The target was dual specificity phosphatase 28 from Clupeocephala, and the sequence used may represent one domain of it.

Target sequence: MQPLSQVTNSLAISNARAACSPDLLQREAVTLCINVTRRQPFPDAPVTVARVAVSDRPEDDLYSHLDACADAIHAEALKGGRSLVYCKNGRSRSAAVCVAYLMKHQQMALADALKKVKAARPVIAPNPGFLAQLQRYEDELRTRRDSQPSQTSSSSPNPENPPLTIR

Starting design, a 72-residue minibinder: MEIRVQAALDPAGRNVWIAVRRIEGEQRIVVYFRVPVENYNADGLRKVARKLERAIERFRREGDFIEIITIQ

Modelled complex:
């Protein structure tokens, strides 16, 4: 039984209880935690943290955070670090963020990215509003690829999506 | 509770998304129906019900899965 569910070599997903275990974070060499909740605590550990204050409700705006989260995970991987994305239960909010990363930086279609995260963590089930937002994100990513030269990916934040607040 | 159903209209108003979850221990069926609003009617919902029956039967044979199904 793994308390952290490994999505890629550099990305894990969990609930908040597991994310707030300093010994586990140290053993798994976690360097960045993305907390996709309004109220769950950060770990008491020497890791970089960011909060995405979203409730697990279909009407909550997750979309505006997806691009910045995906890029933060990617940048951490390029530095040789390891990201943990969590929410309260590790079922919806954190799963949607992981799907967005896979879609953007591993060029996966939405259905395939969902399957990959579910294979790592069988309990995931993003709410249907987040599915709609992830579909919107997939469409946006396809539009960017159709209009963007094949070269070094930009790491600059999208002006409509503010960068993550790092603590 | 064995089955949970939740729906959301996307912000653009083009589709209704219906999530159907069934939890059996650690294994889960998760089926998302993407229903274009022009098909969000009695006939479209009958299609959802029929495809959901097939998904439940598939779970008995294959176990845990996640799918997106568009209703035409």
């Amino acid at each position: 039984m793994q308390p952290l569910s490994q999505v890629t070599n550099s990305l894990a997903i969990s609930n908040a209880r597991a994310a707030c275990s300093p010994d586990l974070l140290q053993r798994e060499a976690v360097t960045l935690c993305i907390n996709v909740t309004r109220r769950q605590p950060f770990p008491d550990a020497p890791v970089t943290v960011a909060r995405v204050a979203v409730s697990d409700r279909p009407e909550d705006d997750l979309y505006s955070h997806l691009d910045a989260c995906a890029d933060a995970i990617h940048a951490e991987a390029l530095k040789g670090g390891r990201s943990l994305v969590y929410c309260k239960n590790g079922r919806s909010r954190s799963a949607a963020v992981c799907v967005a990363y896979l879609m953007k930086h591993q060029q996966m279609a939405l259905a395939d990215a969902l399957k990959k995260v579910k294979a790592a963590r069988p309990v995931i089930a993003p709410n249907p509003g987040f599915l709609a937002q992830l579909q919107r994100y997939e469409d946006e990513l396809r539009t960017r690829r159709d209009s963007q030269p094949s070269q070094t990916s930009s790491s600059s934040p999208n002006p409509e999506n503010p960068p993550l607040t790092i603590r | 509770m064995e089955i949970r159903v939740q729906a959301a209209l996307d912000p653009a108003g083009r589709n209704v998304w219906i999530a159907v979850r069934r939890i059996e221990g650690e294994q889960r069926i998760v089926v998302y129906f993407r229903v274009p609003v022009e098909n969000y009617n009695a006939d479209g919902l009958r299609k959802v019900a029929r495809k959901l029956e097939r998904a439940i039967e598939r779970f008995r044979r294959e176990g845990d899965f996640i799918e997106i199904i568009t209703i035409q």

The site on the target comprised a helical stretch from L110 to K118, a loop from P122 to N127 and a second helical stretch from P128 to Q135, along with the loop residues P58 and R91. The binder met this surface with four strands. Nothing was tested at the bench, so every structure and outcome here was computed.

## Candidate 1: Y32I

On the binder's third strand, Y32 hydrogen-bonded to the backbone of target P126 and lay against P126 and L131. Placed in the starting design, Y32I shifted predicted binding very unfavorably. No reliable bound structure emerged. Isoleucine has neither the hydroxyl nor the ring, and losing either could have mattered. Y32 stayed.

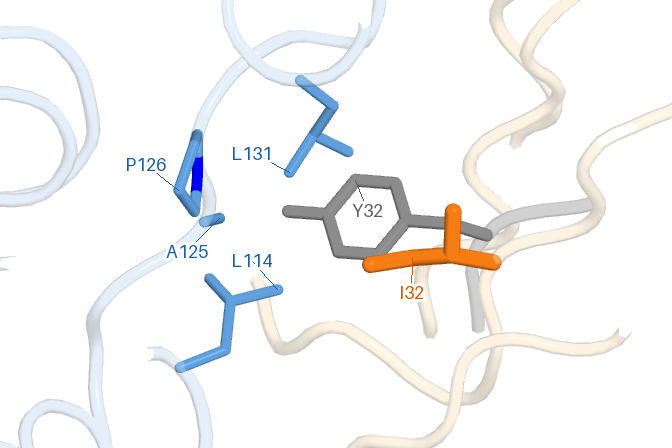
Y32I, with the old side chain in gray, the new one in orange and target L114, A125, P126 and L131 in blue. Only one of the repeated predictions is pictured each time, with dashes for its possible hydrogen bonds; some don't hold up in repeat predictions, and the text doesn't count them.

## Candidate 2: Q6F, W17F, I68M

Binder Q6 touched target P58 and P128, W17 covered P128, L131, A132 and Q135, and I68 met L110, A111 and L114. Put simply, these changes made the modelled binder stick far less tightly. Its placement was uncertain, and no single change could be blamed. None was kept.

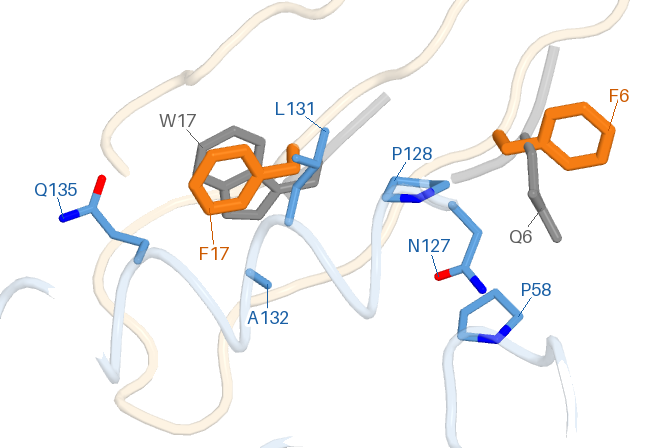
W17F and Q6F near target P58, P128, L131, A132 and Q135.

## Candidate 3: I68W

I68, on the binder's fourth strand, rested against target L110, A111 and L114. What I68W did to predicted binding, relative to the start, was reduce it greatly. No dependable complex was obtained, possibly because tryptophan was too bulky to fit against this helix. I68 remained.

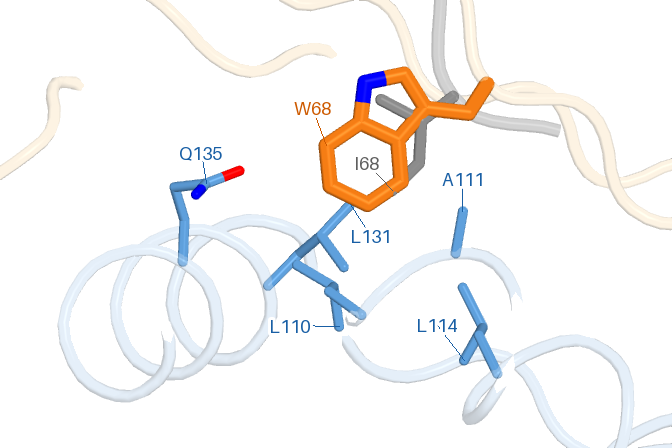
I68W beside target L110, A111, L114, L131 and Q135.

## Candidate 4: I66V

On the same strand, binder I66 contacted target L114, K115 and K118. The I66V variant was expected to bind more tightly than the start, and became the best design so far. Valine, one carbon smaller and still hydrophobic, touched the same residues, so the contacts did not explain the gain.

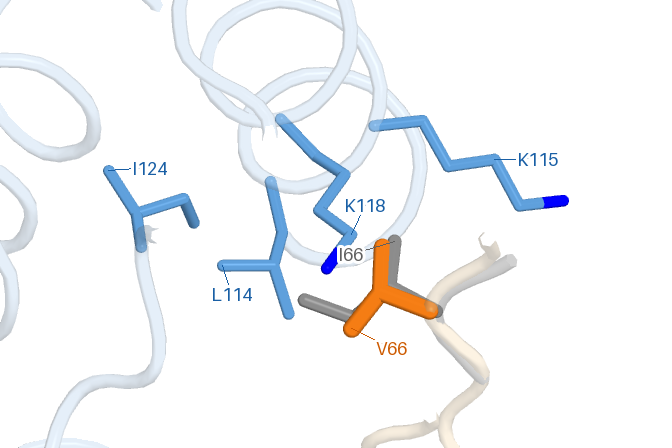
I66V beside target L114, K115, K118 and I124.

## Candidate 5: R21E, R22L, V66I

On the binder's second strand, R21 leaned on target A125, while R22 had no lasting target contact. V66, against target L114, K115 and K118, reverted to isoleucine. This variant was predicted to bind more tightly than the best design so far, and all three changes were carried forward.

E21 formed a salt bridge with target R91, L22 found no stable partner, and I66 kept valine's neighbors. Binder Y32 lost a contact it had made with target L114 in candidate 4. The new charge pair was the likeliest source of the gain, although R21E was never tried alone.

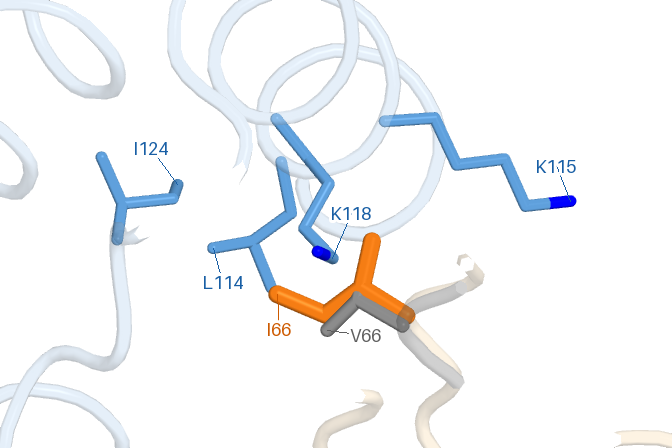
V66I beside target L114, K115, K118 and I124.

## Candidate 6: A7D

A7, on the binder's first strand, only grazed target P128. Judged against the best design so far, A7D conferred almost no change in computed binding and was not retained. Aspartate was equally peripheral, which probably left its charge little to act on.

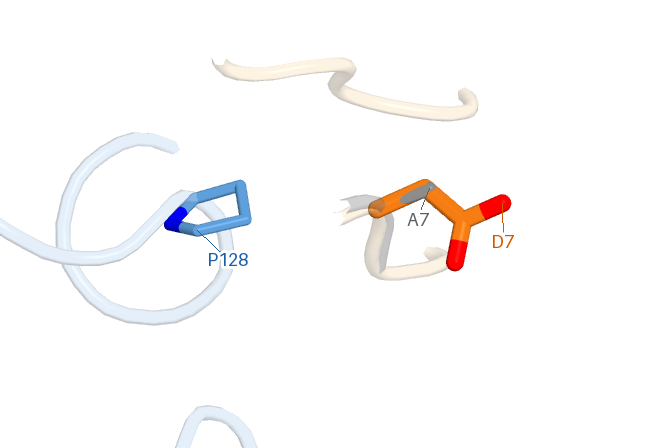
A7D near target P128.

## Candidate 7: R28S

On the third strand, binder R28 touched target V123 and made a backbone hydrogen bond to K118, with its positive charge close to target R91. Introduced into the best design so far, R28S shifted predicted binding favorably and was kept.

Serine gave up the V123 contact but preserved the backbone bond, adding hydrogen bonds to target K118 and the backbone of P122. Both these bonds and relief from repulsion with R91 plausibly contributed.

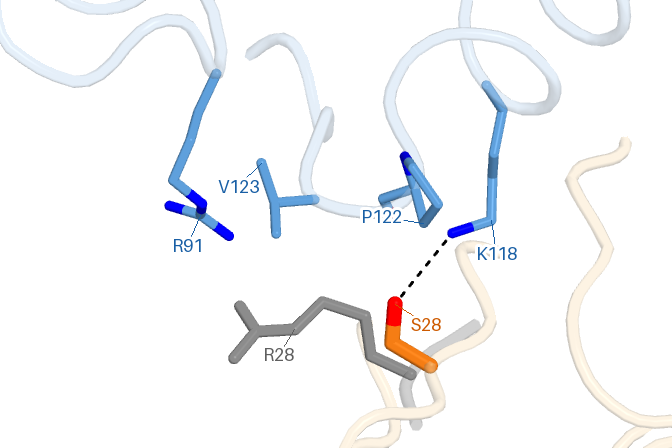
R28S among target R91, K118, P122 and V123.

## Candidate 8: R4P

Binder R4, on the first strand, also held a positive charge near target R91. In short, R4P made the modelled binder stick less tightly, and it was dropped. Proline made no sustained target contact. It lacks a backbone amide hydrogen and fits strands poorly, a cost that may have outweighed any relief from repulsion.

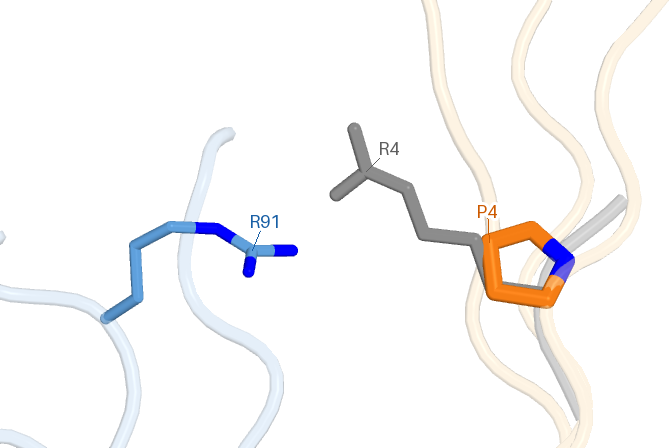
R4P near target R91.

## Candidate 9: A7V, A19F, I68Y

Binder A7 brushed target P128, A19 sat directly against it, and I68 met L110, A111 and L114. The effect of these changes was to reduce predicted binding sharply, and all were discarded. The complex could not be modelled reliably. Crowding by either new ring was plausible, with tyrosine at 68 recalling the tryptophan result, but their effects were not separated.

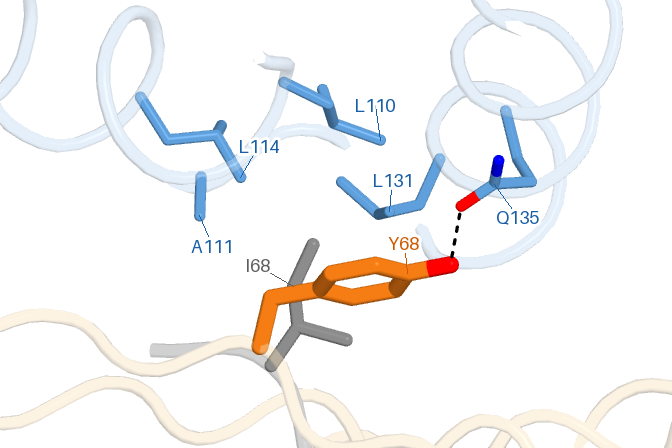
I68Y beside target L110, A111, L114, L131 and Q135.

## Candidate 10: Q6Y

In the best design so far, Q6 on the first strand rested on target P128. By comparison, the Q6Y variant was expected to bind more weakly, so Q6 stayed. Tyrosine also lay against P128 and gained no new partner, leaving the loss unexplained by the contacts.

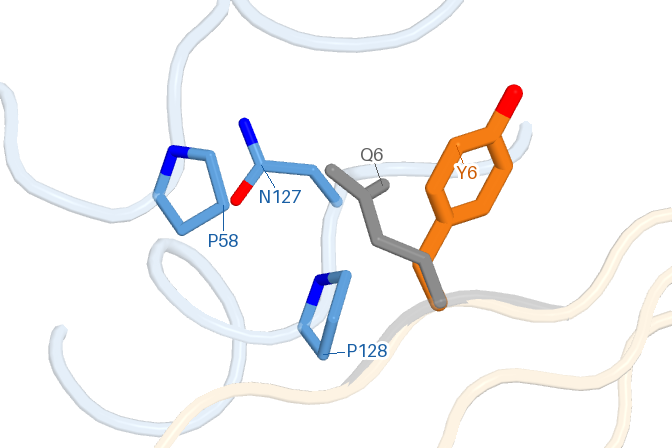
Q6Y near target P58, N127 and P128.

## Candidate 11: D10T, E21F, I68V

D10, in a binder loop, skimmed target A132, while E21 paired with R91 and I68 touched L110, A111 and L114. This variant was computed to bind far less tightly than the best design so far and was set aside.

T10 settled against target A132, F21 lay on A125, and V68 retained only A111. The salt bridge disappeared, and binder R4 was no longer near R91. Losing the charge pair probably hurt, though the other changes could have contributed.

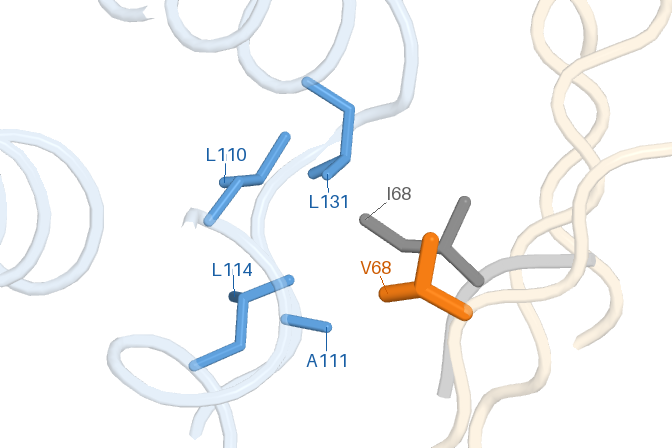
I68V beside target L110, A111, L114 and L131.

## Candidate 12: Q6E, A8D, I66N

Binder Q6 and A8 both contacted target P128, and I66 lay along L114, K115 and K118. Judged against the best design so far, the changes conferred greatly diminished predicted binding, and none was adopted. No trustworthy binding arrangement was found. Two acids beside a proline and an amide beside a leucine may have been costly to remove from water.

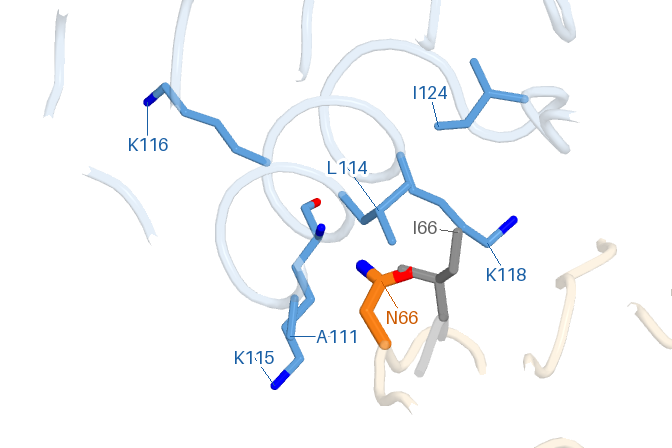
I66N, laid onto the earlier design's pose, near target L114, K115, K118 and I124.

## Candidate 13: A7E

Binder A7 made only glancing contact with target P128. Placed in the best design so far, A7E left predicted binding about where it was, and alanine was retained. Like aspartate, glutamate scarcely reached P128, suggesting that this position lay outside the core of the interface.

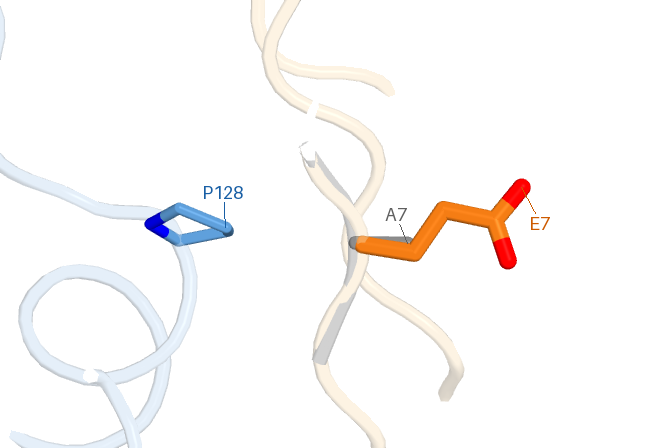
A7E near target P128.

## Candidate 14: I68V

Binder I68, against target L110, A111 and L114, was shortened this time without accompanying changes. Put simply, I68V made the modelled binder stick much as before, and it was not carried forward.

Valine only brushed L114, so the fuller packing of isoleucine appeared dispensable. This pointed to E21F, D10T or a combined effect as the cause of the loss in candidate 11.

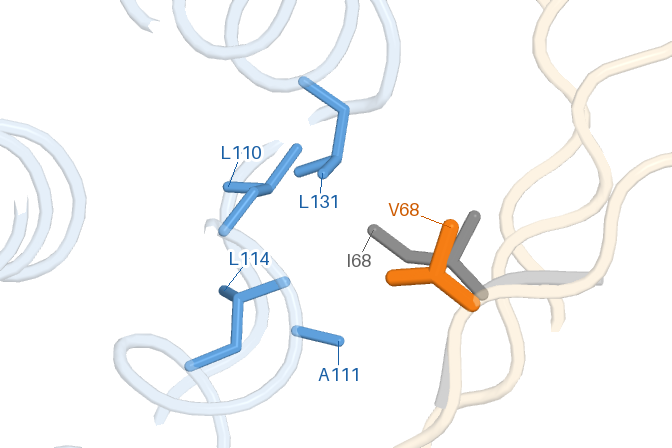
I68V alone, with target L110, A111, L114 and L131.

## Candidate 15: I56V

I56, in the binder's helix, had no persistent contact with the target. What I56V did to predicted binding was essentially nothing, and I56 stayed. Valine likewise remained out of contact, consistent with a conservative change away from the interface.

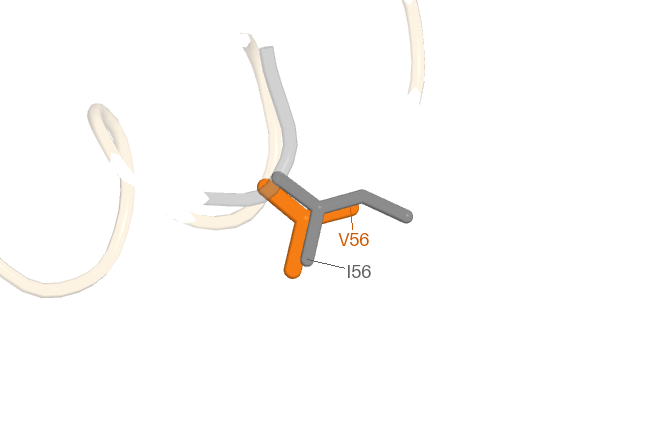
I56V, with no target residue close enough to be drawn.

## Candidate 16: Q6H, A8F, V30L

Binder Q6 and A8 sat against target P128, and V30 against A125. This variant was expected to bind more weakly than the best design so far and was not kept.

H6 touched target P58 and P128, F8 reached P58, E59, P128 and G129, and L30 stayed on A125. However, binder S28 lost its backbone hydrogen bond to K118. The larger side chains may have nudged the sheet out of place, gaining contact in one region at the expense of another.

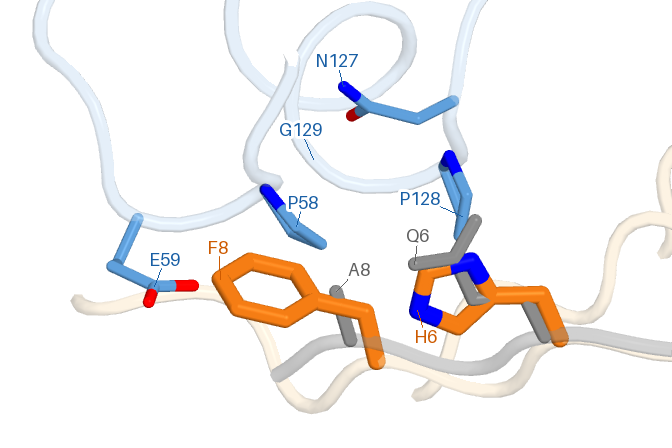
A8F and Q6H near target P58, E59, N127, P128 and G129.

## The overall best design

Candidate 7 ranked highest, with far better predicted binding than the start and a confidently modelled interface. It carried R21E, R22L and R28S, position 66 having returned to isoleucine.

Final sequence: MEIRVQAALDPAGRNVWIAVELIEGEQSIVVYFRVPVENYNADGLRKVARKLERAIERFRREGDFIEIITIQ

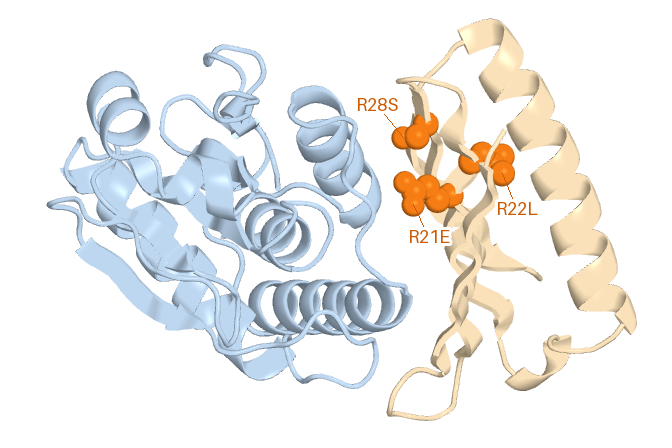
The whole final complex, with the target pale blue, the binder pale orange and the side chains changed by R21E, R22L and R28S as orange spheres.

## What the predictions favored

At the center of the site, the predictions favored tyrosine at binder position 32, offering a ring and a hydrogen bond to target P126. The best design also kept V30 against target A125, and Q6, A8, W17 and A19 around P128, although of those five only Q6 was varied alone. Against the target's L110 to K118 helix, modest branched hydrophobic residues were preferred: valine beat isoleucine at 66 in the one direct comparison and roughly matched it at 68.

Near the target's positive R91 and K118, the favored binder had an acid at 21 and a small hydrogen-bonding residue at 28 in place of arginines. Positions 7 and 56 tolerated the single changes tried. The predictions argued against proline at 4, tyrosine at 6, isoleucine at 32 and tryptophan at 68. Less directly, combined changes warned against crowding target P128 with rings or acids, placing a polar residue at binder position 66, or giving up the salt bridge to R91.